# A two-helix minibinder against a CheX-like domain

The starting design was a 68-residue minibinder that laid both its helices against a chemotaxis phosphatase CheX-like domain-containing protein from Pseudomonadota.

Starting design: NEEEEILDDMKAAFAQFIQQLRKLVKQAVKSGGDGEAAEKAFKLAQKLVRSFLRIVNRLLRKLKKLQQ

Target, possibly one domain of the full protein: MANLNEDELKVFVEAVRHYFQHQTGKQAEIRASYLADIGMPRYDYTGLITLSGKFRGCVYFSAPRLMVRELLIQLQEPDTREDNLLDAVGEVANTIAGNARRHFGNALDISVPVTIRGESEAIRSSVRARPFAILLRWQRHEAVVVVDIDSAN

Predicted structure:
């Protein structure tokens, strides 16, 4: 069982920071902890990416409805219907995973994003390591990116 | 600096899009004519293309603003 080392985890933290700064122009406040220490944060929408190659497992972004609506507004996407809110969280997860892939290169493959409405109970069944939580506050909204992966041999 | 970051973001988005698209095509080929699986792969590919175009368009808008 090999958790991410500190340098690898830093890549994911920076991937999250990069997303909000460059996509919205507004910085997110970020702190990280193990998921077990904070419980399982549960928000309205979740975008999930499965990783394979150097790492295996999943990364997901979970956020409340109001935050996702504000995100679309900042991205100049006027359609805030439910389907587009779901697409947005998938896109966030996808872009964050892609930012991390920039560092790891071809050694890391990412899936097409999956979107989930409501609580992310189904995601827990694929946990193989001690998940790490990247807690963020953006525009007074709270959200989380969970990194639930380990090194593949 | 900012221009370089936008170009790097475009490059990364394209590389990611190609890797994801190849994965969907491989899954569709392996499905061997399973109509439901093929339809799902096609819909996912359409979403992937739309998302990629949105990301590129946002980056192009940022680049245009830097020229002003």

Helix 1 ran from the target's His18 and Arg102 to its Ile110 and Val112, with the binder's Gln16, Gln19 and Gln20 supplying hydrogen bonds. Helix 2 presented Lys47 and Arg58 to an acidic patch formed by the target's Glu77, Asp87 and Glu91. All structures and outcomes here were computed rather than measured, with shifts in binding reflecting how a structure prediction model rated each interface.

## Along the two helices

Round 1 put isoleucine in place of Leu7, and predicted binding was essentially unchanged. Neither side chain made lasting contact with the target from this spot early in helix 1. The starting design remained the current lead.

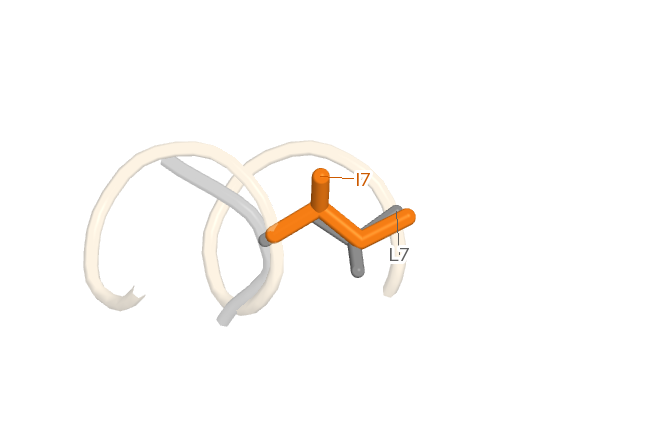
Isoleucine (orange) in place of Leu7 (gray), with no target residue near enough to appear in the blue used in other close-ups. Here and below, any dashes link polar atoms that lie close in one sampled model; the text goes by what most predictions agree on, which may be fewer bonds.

Round 2 tried asparagine in place of Gln20, which was predicted to diminish binding greatly. The glutamine had hydrogen-bonded to the target's Asn94 and Ser111 backbone while resting against its Ile110. Asparagine offered the same amide on a shorter chain, perhaps too short to span those partners, but the variant could not be placed reliably.

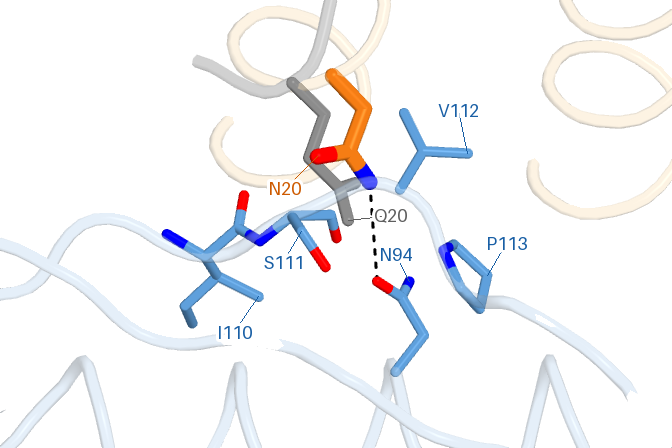
Asparagine in place of Gln20, with target Asn94, Ile110 and Ser111.

Round 3 combined lysine in place of Leu44, glutamate in place of Lys47 and phenylalanine in place of Ile55, and came out far behind in the prediction. On helix 2, Leu44 had grazed target Val112, Lys47 had paired with target Asp87, and Ile55 had leaned on target Glu91. Reversing a charge beside an aspartate plausibly caused repulsion, though the variant's position was uncertain and no change was isolated.

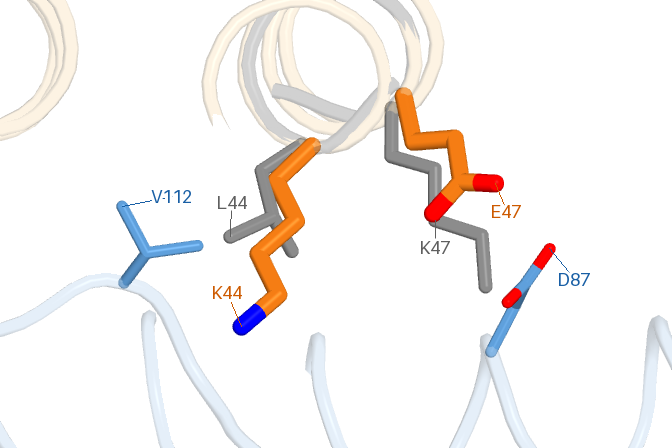
Glutamate in place of Lys47 and lysine in place of Leu44, overlaid on the earlier design's pose beside target Asp87 and Val112.

## Helix 1 and the target's arginines

Round 4 placed asparagine at binder position 16, in place of glutamine, and was predicted to boost binding. Gln16 had hydrogen-bonded to target Asn94. Asn16 instead nestled against target Gly98, bonding to that residue's backbone and to target Arg101 while staying against target Ile110. The shorter amide seemed to suit the backbone left accessible by glycine. This variant became the current lead.

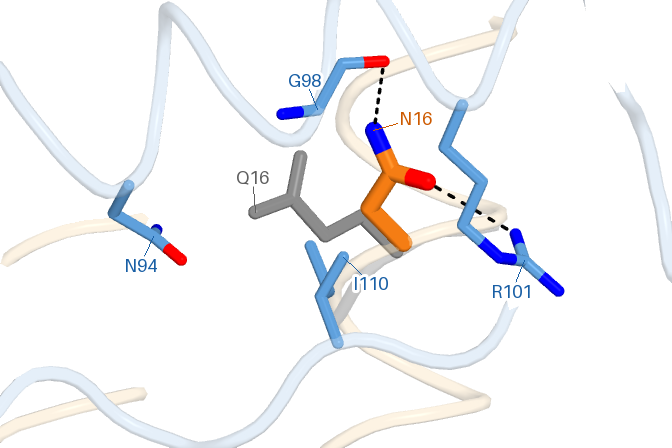
Asparagine in place of Gln16, with target Asn94, Gly98, Arg101 and Ile110.

Round 5, with threonine in place of Ala12, gave a better predicted binder. Both residues lay against target Arg102, so no new partner explained the gain. The larger threonine may have fitted more snugly along the arginine's long side chain. The change was carried forward.

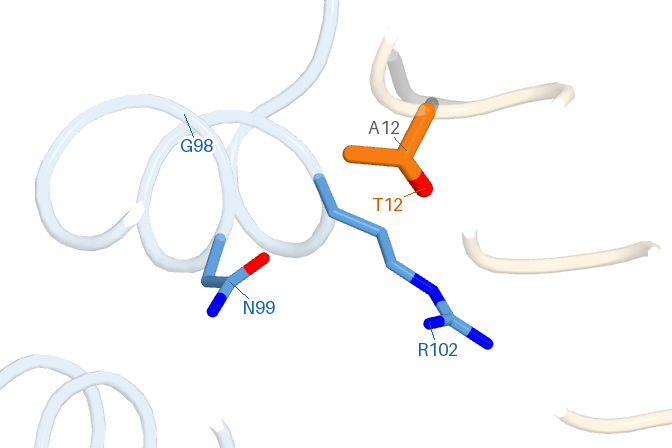
Threonine in place of Ala12, with target Gly98, Asn99 and Arg102.

## Helix 2, the acidic patch and target Val112

Round 6 brought serine in place of Lys23, lysine in place of Arg54 and tyrosine in place of Leu59, and the variant was predicted to bind more tightly. Tyr59 hydrogen-bonded to target Gln23, which leucine had only brushed. Ser23 gave up faint contacts, while position 54 exchanged a salt bridge with target Glu91 for a light touch on target Glu77. Binder Ser51 also lost its hydrogen bond to target Glu91. The tyrosine's bond was a plausible benefit, but credit belonged to the group, and all three changes entered the current lead.

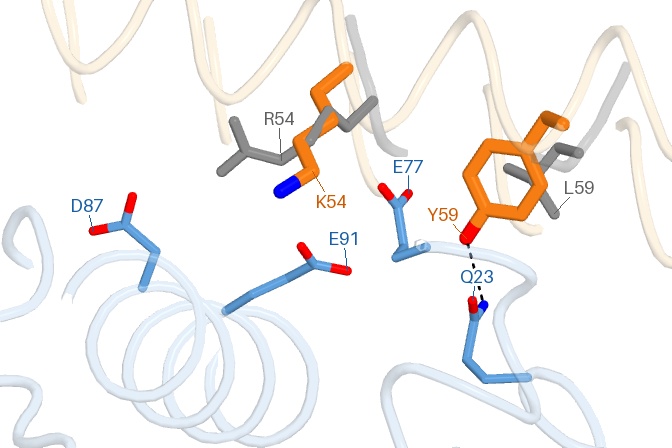
Lysine in place of Arg54 and tyrosine in place of Leu59, with target Gln23, Glu77, Asp87 and Glu91.

Round 7 introduced glutamate in place of Asp8, glutamine in place of Leu44 and lysine in place of Arg61, giving a much poorer predicted binder. Arg61 had formed a salt bridge with target Glu77, whereas Asp8 and Leu44 had only skimmed the target. No dependable arrangement of the complex emerged, leaving the cause open.

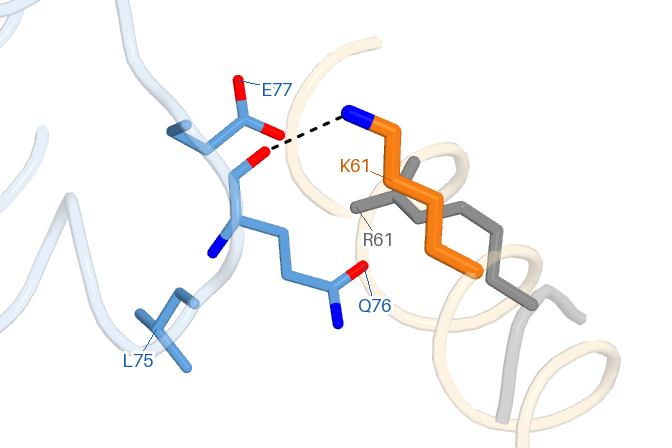
Lysine in place of Arg61, with target Leu75, Gln76 and Glu77.

Round 8 tested glutamine in place of Leu44 alone, and it was predicted to diminish binding sharply. The slight contact with target Val112 disappeared. On the other helix, Asn16 lost its hold on target Gly98, although new contacts formed elsewhere. Replacing a nonpolar side chain with a polar one may have shifted how this particular sequence sat on the target.

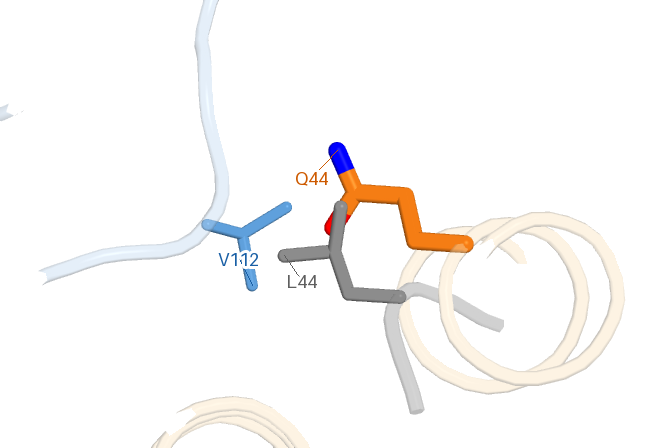
Glutamine in place of Leu44, with target Val112.

Round 9 joined glutamine in place of Leu44 with isoleucine in place of Val29 and glycine in place of Lys43, and came out level in the prediction. Positions 29 and 43 stayed clear of the target, but this time Gln44 kept a light contact with target Val112. The companions apparently offset the glutamine's cost, in a way the contacts did not explain. The design from round 6 remained the current lead.

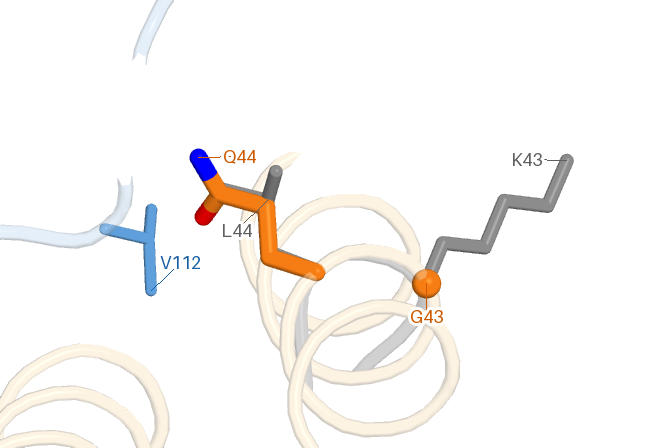
Glutamine in place of Leu44 and glycine in place of Lys43, with target Val112.

## The polar centre and its flanks

Round 10 used alanine in place of Gln20, threonine in place of Tyr59 and arginine in place of Lys65, and was predicted to bind far more weakly. Ala20 touched target Val112, but its methyl group could not replace the hydrogen bonds to target Asn94 and Ser111. Thr59 lost the bond to target Gln23, and Arg65 the bond to target Gln76. Binder Asn16 and Gln19 also shed hydrogen bonds, suggesting a wider loosening that could not be assigned to one change.

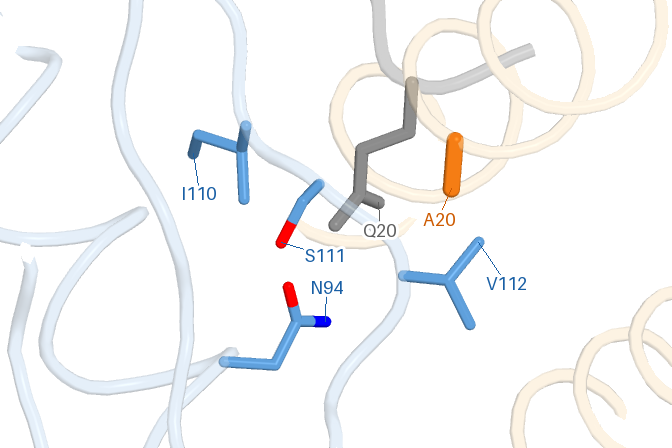
Alanine in place of Gln20, with target Asn94, Ile110, Ser111 and Val112.

Round 11 put glutamate in place of Asp8, aspartate in place of Asn16 and arginine in place of Lys54, and came out behind in the prediction. Asp16 formed a salt bridge with target Arg101, Arg54 paired with target Asp87 and Glu91, and the Glu8 backbone bonded to target Arg102. Yet position 16 lost contact with target Gly98. Aspartate lacks asparagine's hydrogen-bond donor, which may have mattered more than the added charge pairs.

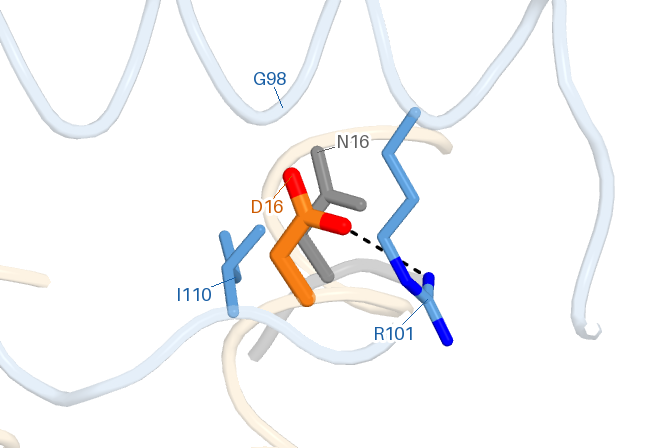
Aspartate in place of Asn16, with target Gly98, Arg101 and Ile110.

Round 12 isolated glutamate in place of Asp8, which left predicted binding about the same. Either acid merely grazed target Arg102. The change was not kept, and it seemed unlikely to have caused the losses in rounds 7 and 11 by itself.

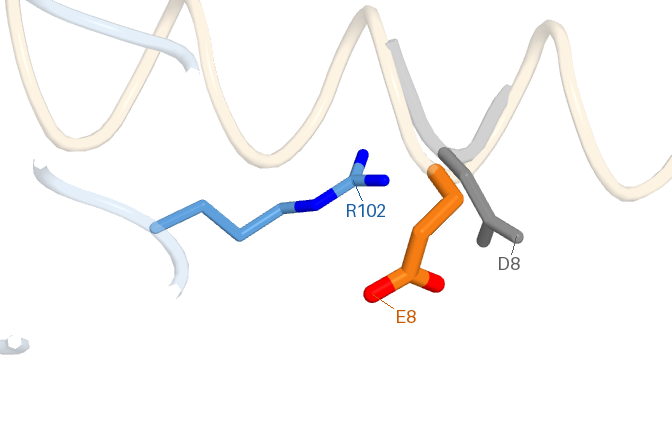
Glutamate in place of Asp8, with target Arg102.

In round 13, tyrosine in place of Gln20 made a far poorer predicted binder. The model found no convincing placement for it. A rigid aromatic ring probably could not reproduce the flexible amide's link between target Asn94 and Ser111.

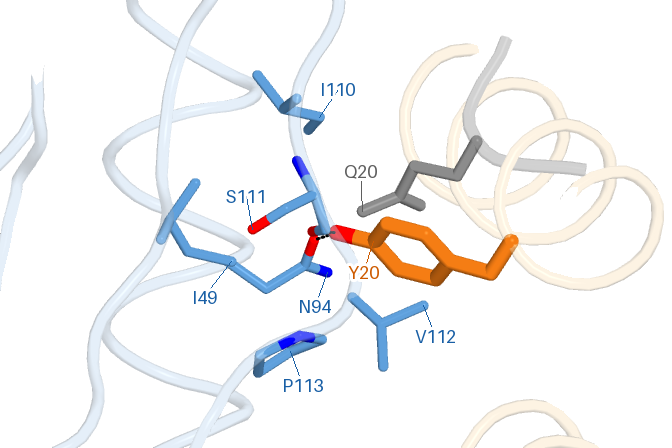
Tyrosine in place of Gln20, with target residues including Ile49, Asn94, Ile110 and Ser111.

Round 14 tried valine in place of Ile55, with no appreciable effect on predicted binding. Both branched side chains rested against target Glu91 from helix 2, so isoleucine's extra carbon appeared dispensable. The current lead kept Ile55.

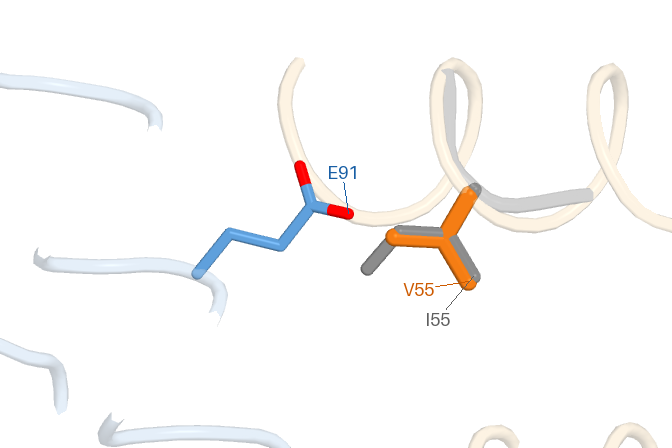
Valine in place of Ile55, with target Glu91.

Round 15 combined arginine in place of Asp8, phenylalanine in place of Gln20 and glutamine in place of Lys54, and was predicted to bind much more weakly. The complex was too uncertain for new contacts to be read. Asp8 and Lys54 had been marginal at the interface, so losing Gln20's hydrogen bonds was the likeliest cause, consistent with the single changes there.

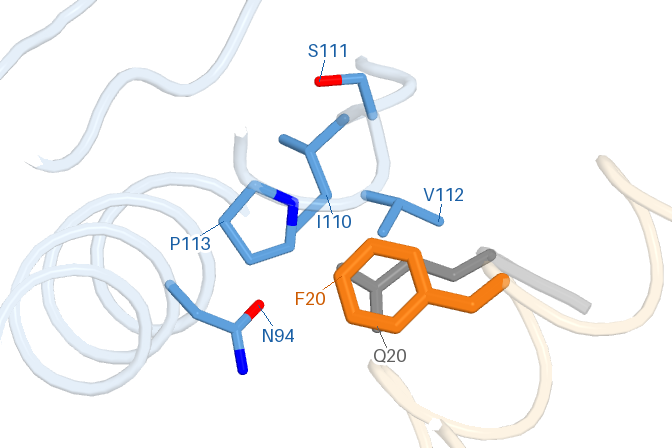
Phenylalanine in place of Gln20, with target Asn94, Ile110 and Ser111.

Round 16 brought glutamate in place of Asp8, arginine in place of Lys54 and methionine in place of Val56, and came out about even in the prediction. Glu8 settled against target Arg102, Arg54 touched target Glu77 and formed a salt bridge with target Glu91, and position 56 stayed off the interface. None was kept. Because Glu8 and Arg54 were tolerated together here, suspicion for round 11 fell more heavily on Asp16.

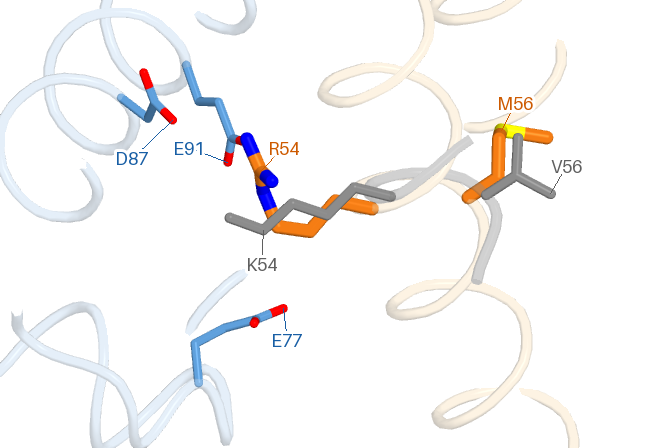
Arginine in place of Lys54 and methionine in place of Val56, with target Glu77, Asp87 and Glu91.

## The interface as a whole

The best design came from round 6 and carried Thr12, Asn16, Ser23, Lys54 and Tyr59. It was predicted to bind far more tightly than the start, with a confidently modelled interface.

Final design: NEEEEILDDMKTAFANFIQQLRSLVKQAVKSGGDGEAAEKAFKLAQKLVRSFLKIVNRYLRKLKKLQQ

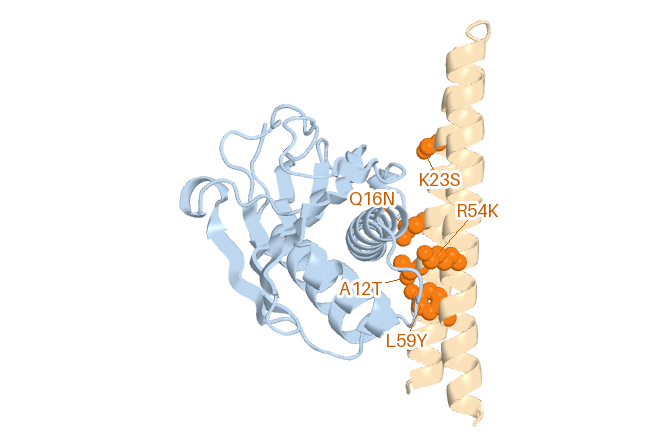
The final complex, with the target pale blue, the binder pale orange and side chains differing from the start as orange spheres.

On helix 1, the predictions favored amides of specific lengths: asparagine at 16 for target Gly98 and Arg101, and glutamine at 20 for target Asn94 and Ser111. Threonine was preferred to alanine at 12, while Gln19, never varied, held the backbone of target Ile110.

On helix 2, the favored design faced the acidic patch with positively charged Lys47, Arg58 and Arg61, and reached target Gln23 with Tyr59, though none was tested alone. Either isoleucine or valine served at 55, and the binder's Leu24 and Leu48 gave target Val112 nonpolar neighbours.

The predictions argued against shorter or aromatic residues at binder position 20, against glutamine at 44 on its own and, less certainly, against acids at 16 and 47. Overall, they favored preserving well-placed hydrogen bonds to the target's backbone over adding salt bridges.